The target is a STAS/SEC14 domain-containing protein from Desulfosarcina.

Target sequence: MQLSEFKAAGNVLTLEVREEIRKARFKAICEDMDRATAALGTVRLVLVMRHYPSFNSAEDFYDDLRFLRLYDHAIDRVAVVCDRFWKDSWVGIFSLFSGIRMQFFEMTQVRAVTRWIQGN

Starting nanobody, numbered sequentially along the chain: QVQLVESGGGLVQAGGSLRLSCAASGSISEFSVSGWYRQAPGKQRELVATIGISGIPNYADSVKGRFTISRDNAKNTVYLQMNSLKPEDTAVYYCRHVSLEGFLAPDYWGQGTQVTVSS

A model of the two together, with the target as the first chain:
Amino acid sequence: MQLSEFKAAGNVLTLEVREEIRKARFKAICEDMDRATAALGTVRLVLVMRHYPSFNSAEDFYDDLRFLRLYDHAIDRVAVVCDRFWKDSWVGIFSLFSGIRMQFFEMTQVRAVTRWIQGN
Amino acid sequence: QVQLVESGGGLVQAGGSLRLSCAASGSISEFSVSGWYRQAPGKQRELVATIGISGIPNYADSVKGRFTISRDNAKNTVYLQMNSLKPEDTAVYYCRHVSLEGFLAPDYWGQGTQVTVSS
């Protein structure tokens, strides 16, 4: 299956966010999700969120995650992998995505991400 | 504020057809996912069908080949064509729109429409 924004490995889809997700990319992300969930059913996501200058608040963190709400019927797990600028208080935003198992990781925790996203 | 109004439910004999409609009374974001859910007496609400932003449908296994979801964006309306109905399809059917307008925009749910399939 060909995806424009995600890299797929089985039912695990990886997205890298390096800048604010603007309308055109948001549409492309959703088109990829439509194709992947139709083909695979339930998917698991790895969201690699790198710092960018306009990323300063919990609202910015939510804005990068909000597409998940559209696909809560088909997402099993999400590993959110952030570099050194995340804050513990932002993890509370995960409660807004009920029905999805979400786990926060730092960029250095590659093996832990792999175990989490492939485990039960 | 968006309100969803379902219509088209009713009583039908097994093997028959019904078409459900869900009309939205307000502006729906172009980035929304629409779906139908159902709840039979004594059971948990379950997904029936969704239609994604690109128009790609997804169906529960129990309805594949019998039900068809579609969307008319110009009319802000989502349809569920239900063919070859079985008594097991008896339930209250709910329309759902997931909209991302605003920071904490809620999901929108209709009040439900009863579908009863007699043997």
């Amino acid at each position: 299956m060909q995806l424009s924004e995600f890299k797929a490995a089985g039912n695990v889809l990886t997205l890298e966010v390096r800048e604010e997700i603007r309308k055109a990319r948001f549409k492309a992300i959703c088109e990829d999700m439509d194709r992947a969930t139709a083909a695979l059913g339930t998917v698991r996501l790895v969201l690699v969120m790198r710092h960018y200058p306009s990323f300063n608040s919990a609202e910015d963190f939510y804005d990068d995650l909000r597409f998940l709400r559209l696909y809560d019927h088909a997402i099993d797990r999400v590993a959110v992998v952030c570099d050194r600028f995340w804050k513990d208080s932002w993890v509370g935003i995960f409660s807004l995505f009920s029905g999805i198992r979400m786990q926060f990781f730092e960029m250095t925790q590659v093996r832990a991400v792999t175990r989490w996203i492939q485990g039960n | 504020q968006v309100q969803l109004v379902e219509s088209g439910g009713g009583l039908v004999q097994a093997g028959g057809s019904l078409r459900l409609s869900c009309a939205a009374s307000g502006s729906i974001s172009e980035f929304s996912v629409s779906g139908w859910y159902r709840q039979a007496p004594g059971k948990q609400r379950e997904l029936v069908a969704t239609i994604g932003i690109s128009g790609i449908p997804n169906y529960a296994d129990s309805v594949k080949g019998r039900f068809t979801i579609s969307r008319d964006n110009a009319k802000n309306t989502v349809y569920l064509q239900m063919n070859s109905l079985k008594p097991e399809d008896t339930a209250v059917y709910y329309c759902r729109h997931v909209s991302l307008e605003g920071f904490l925009a809620p999901d929108y749910w209709g009040q439900g429409t009863q579908v009863t399939v007699s043997s």

Every structure and binding outcome described here is a computed prediction, not a measurement.

## Position 54

What happens when the binder's Ser54, in CDR2, changes to Asp? The mutant underperforms badly in silico. Ser54 hydrogen-bonds to the target's Asp34 through both side chain and backbone. The mutant cannot be placed reliably on the target, plausibly because Asp brings a negative charge up against another.

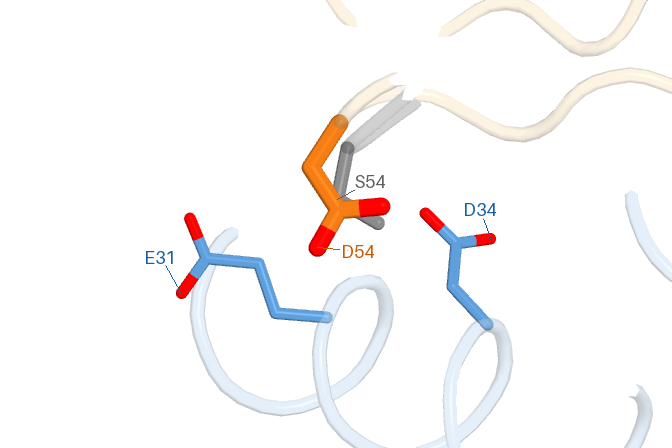
Ser54 to Asp near target Glu31 and Asp34, with the old side chain gray, the new one orange and target residues blue. Dashes in these pictures mark polar contacts in a single prediction; the text counts only contacts that most of the models share.

## Positions 50 and 56

How do Thr50 to His and Ile56 to Thr fare together in CDR2? They give a predicted loss. In the parent, Thr50 rests against target His73, and Ile56 against Asp34 and Arg35. His is bulkier and Thr less hydrophobic than what they replace, but the mutant's position is uncertain and neither mutation can be singled out.

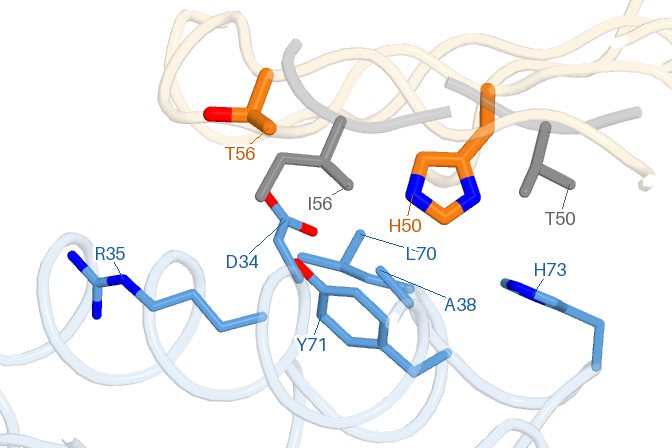
Thr50 to His and Ile56 to Thr, with target Asp34, Arg35 and His73.

## Positions 33 and 54

What about Val33 to Asn in CDR1, paired with Ser54 to Gly? The modelled interface deteriorates, and no dependable pose emerges. Asn puts a polar amide where Val met the target's hydrophobic Leu70, while Gly removes the hydroxyl that bonded to Asp34. Either could be responsible.

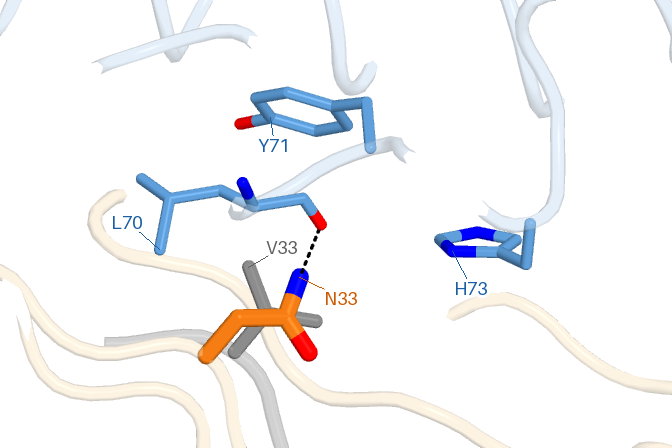
Val33 to Asn beside target Leu70, Tyr71 and His73.

## Position 52

What does Gly52 to Ala do in CDR2? It is predicted to weaken binding sharply. Gly52 only grazes target Asp34, yet the mutant finds no convincing placement. Perhaps there is no room for a methyl group, or the loop needs a backbone shape that favors glycine.

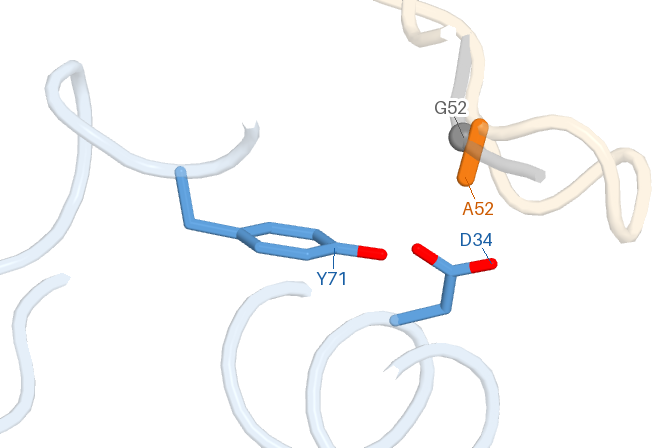
Gly52 to Ala laid onto the parent's pose, near target Asp34 and Tyr71.

## Positions 54 and 96

How does Ser54 to Asp behave alongside Arg96 to Lys in CDR3? This mutant is far inferior by the score and has no reliable pose. Arg96 forms a salt bridge with target Asp72, and Lys keeps the charge with a shorter reach. Since Asp54 alone gave a large loss, little can be concluded about Lys.

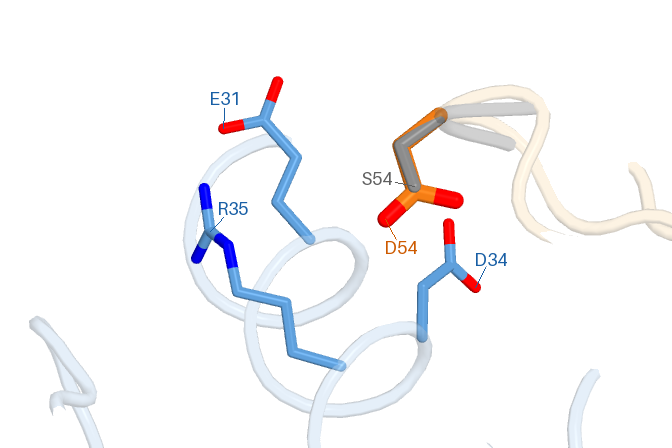
Ser54 to Asp laid onto the parent's pose, near target Glu31, Asp34 and Arg35.

## Position 31

What follows from Phe31 to Trp in CDR1? The prediction is essentially unchanged, so Phe stays. Both rings lie against the target's Lys23, Phe26 and Lys27. An aromatic face suits the neighboring ring and the lysines' hydrocarbon stems, and the larger one finds no new partner.

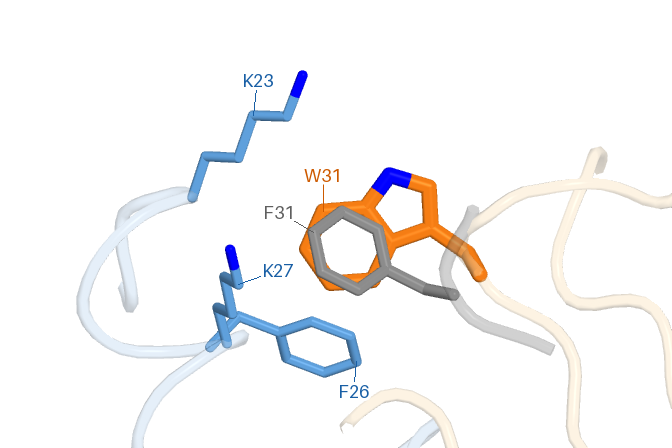
Phe31 to Trp against target Lys23, Phe26 and Lys27.

## Position 32

And Ser32 to Thr, next door in CDR1? The mutant outperforms the parent in silico and replaces it. Ser32 brushes target Leu70, whereas Thr32 makes no consistent contact, so the contacts do not explain the gain. The branched side chain may help steady the loop.

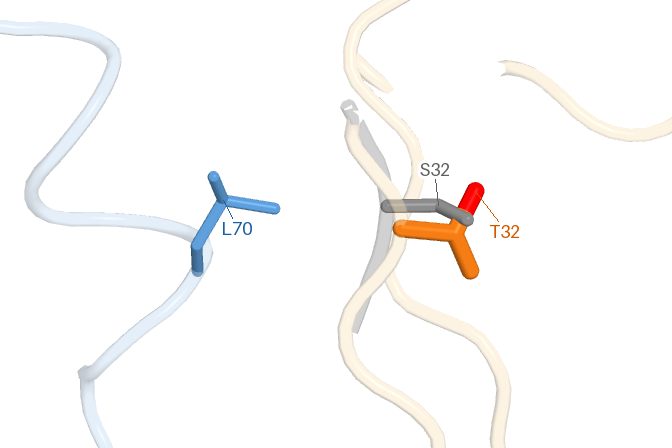
Ser32 to Thr near target Leu70.

## Position 103

How does Phe103 to Tyr fare in CDR3? It is level with the parent by the score and is not kept. Either ring sits against target Glu59 and Tyr62, although the mutant lacks the backbone hydrogen bond to Tyr62. The added hydroxyl brings no evident benefit.

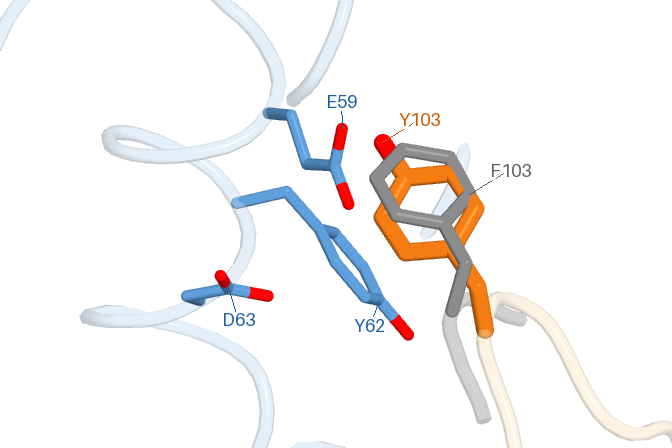
Phe103 to Tyr with target Glu59, Tyr62 and Asp63.

## Positions 54 and 96 again

What comes of combining Ser54 to Gln with Arg96 to Pro? The result is a large predicted loss, with no trustworthy pose. Gln is longer than the Ser that bonded to target Asp34. Pro cannot form the salt bridge to Asp72 and may distort the strand leading into CDR3. Their effects cannot be separated.

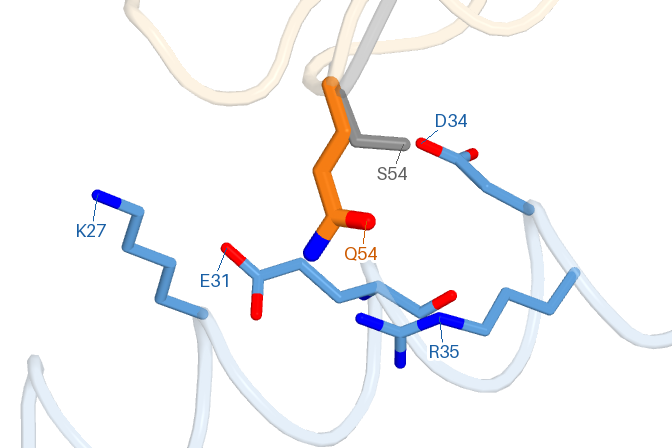
Ser54 to Gln laid onto the parent's pose, near target Glu31, Asp34 and Arg35.

## Position 53

What does Ile53 to Glu change in CDR2? The mutant performs about as well in silico, and the parent stands. Glu gives up Ile's contact with target Cys30 but retains the backbone hydrogen bond to Asp34, while binder Ser54 settles against Asp34. That bond needs no particular side chain, which may explain the tolerance.

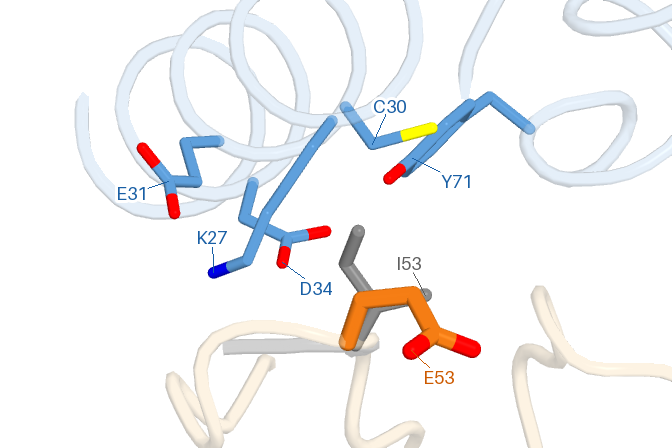
Ile53 to Glu among target Cys30, Asp34 and Tyr71.

## Position 54 again

How does Ser54 to Arg perform alone? The modelled interface deteriorates severely, leaving the binder's placement unresolved. A positive charge might seem to suit target Asp34, but Arg is far longer than the Ser that hydrogen-bonded there. With acidic and basic replacements both losing, the likely requirement is a small side chain with a well-placed hydroxyl.

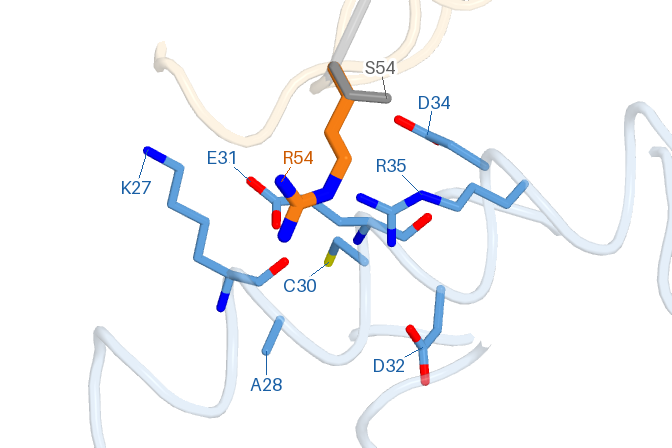
Ser54 to Arg laid onto the parent's pose, near target Glu31, Asp34 and Arg35.

## Position 53 again

What if Ile53 changes to Val? The predicted gain is large, and this mutant becomes the parent. Val keeps the contact with target Cys30 and the backbone bond to Asp34, and now both touches Tyr71 and hydrogen-bonds to it through the backbone. Elsewhere in the binder, Gly55 gains a backbone bond to Asp34 and Ala105 meets Arg69. A shorter side chain that remains hydrophobic may let CDR2 sit closer.

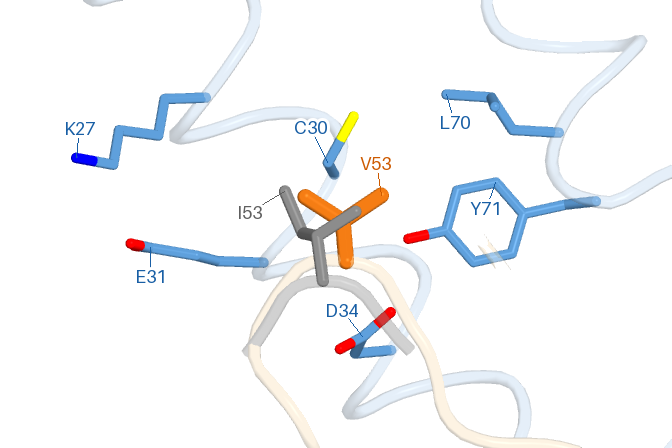
Ile53 to Val among target Cys30, Asp34 and Tyr71.

## Position 98

What is the effect of Val98 to Thr in CDR3? Predicted binding hardly moves, and Val is retained. Val lies against target Arg69 and Leu70, while Thr keeps only the Leu70 contact. Their similar branched shapes probably make the added polarity tolerable.

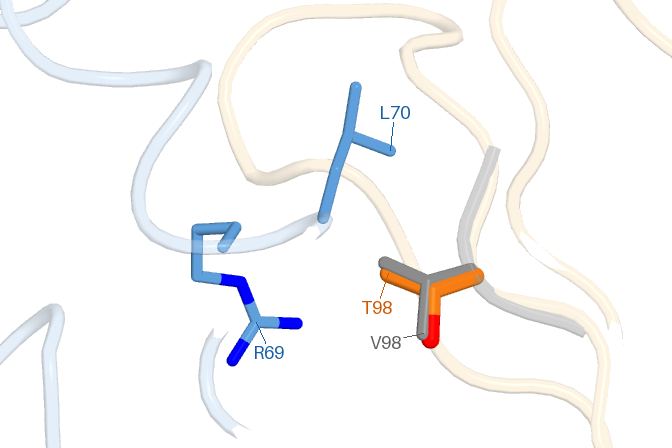
Val98 to Thr beside target Arg69 and Leu70.

## Positions 100 and 104

How do Leu100 to Ala and Leu104 to Pro work together in CDR3? They are predicted to strengthen binding, and both pass into the new parent. Ala100 still touches target Phe26 and Leu70, trading Leu's close contact with Arg66 for a backbone hydrogen bond. Pro104 keeps the contact with Tyr62 and adds Leu96, while binder Ala105 gains a backbone bond to Tyr62. A trimmer, stiffer loop may fit better, though neither mutation can be credited alone.

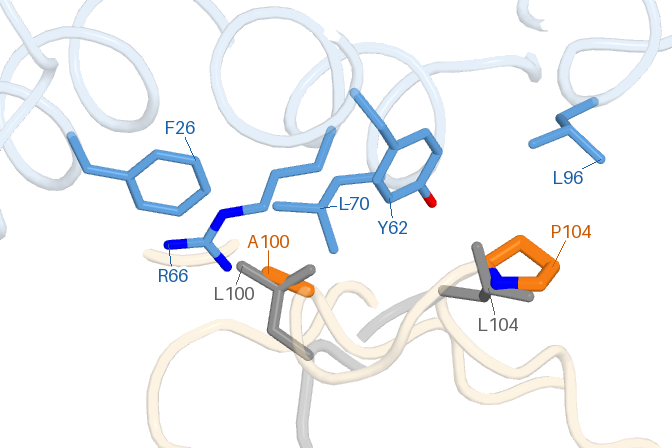
Leu100 to Ala and Leu104 to Pro, with target Phe26, Tyr62, Arg66, Leu70 and Leu96.

## Position 50

What about Thr50 to Val in CDR2? It makes no clear difference in silico, so Thr remains. Both similarly shaped residues rest against target His73, suggesting that the hydroxyl is dispensable.

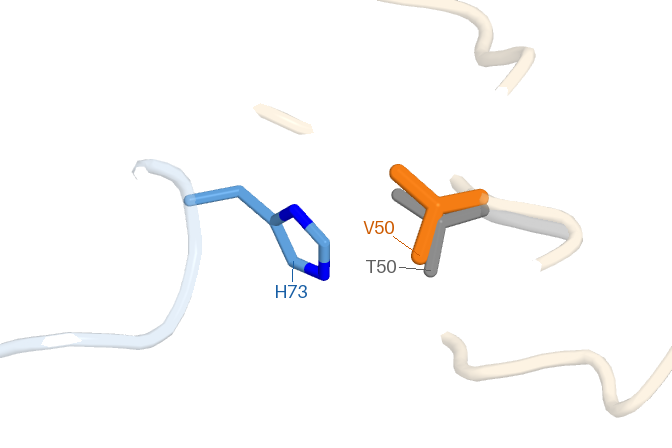
Thr50 to Val beside target His73.

## Position 103 again

How does Phe103 to Trp compare? It roughly ties with the parent by the score and is set aside. Trp keeps target Glu59 and Tyr62 but exchanges Ile93 for Leu96, which binder Pro104 no longer touches. The larger ring seems to redistribute hydrophobic contact without improving it.

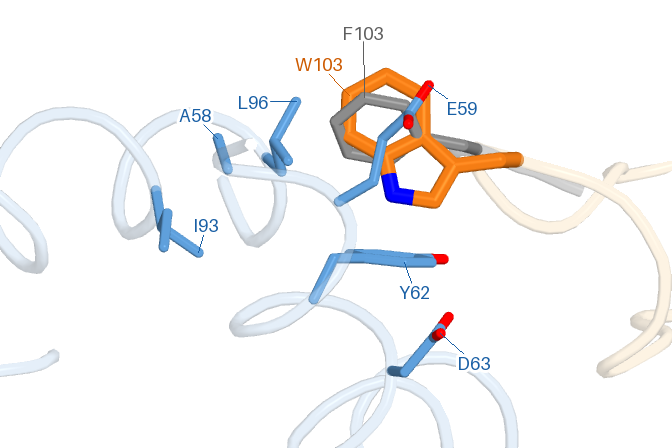
Phe103 to Trp among target Glu59, Tyr62, Ile93 and Leu96.

## What the target wants

The best design carries Ser32 to Thr, Ile53 to Val, Leu100 to Ala and Leu104 to Pro. It far outperforms the starting nanobody in silico, and its interface is modelled with confidence.

Final sequence: QVQLVESGGGLVQAGGSLRLSCAASGSISEFTVSGWYRQAPGKQRELVATIGVSGIPNYADSVKGRFTISRDNAKNTVYLQMNSLKPEDTAVYYCRHVSAEGFPAPDYWGQGTQVTVSS

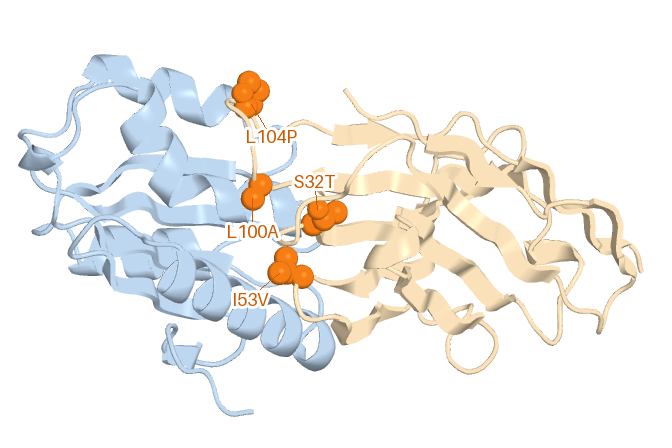
The final complex, with the target pale blue, the binder pale orange and side chains that differ from the start as orange spheres.

The predictions favor a compact CDR2 bonded to target Asp34: Gly at binder position 52, a small hydrophobic Val at 53 against Cys30 and Tyr71, and Ser at 54. In CDR1 they favor Thr32, and accept Phe or Trp at 31 against target Phe26 and its nearby lysines. Binder Val33 and Val98 supply nonpolar contact with Leu70.

In CDR3, the favored arrangement is Ala100 with Pro104, plus an aromatic residue at 103 against target Tyr62, where Phe, Tyr and Trp perform alike. The model also pairs binder Glu30, Arg96 and Asp107 with target Lys23, Asp72 and Arg69 respectively, though no mutant tests these salt bridges in isolation.

Above all, the predictions argue against enlarging Gly52 or replacing Ser54 with a charged residue. Larger aromatic rings at 31 and 103 offer no predicted advantage.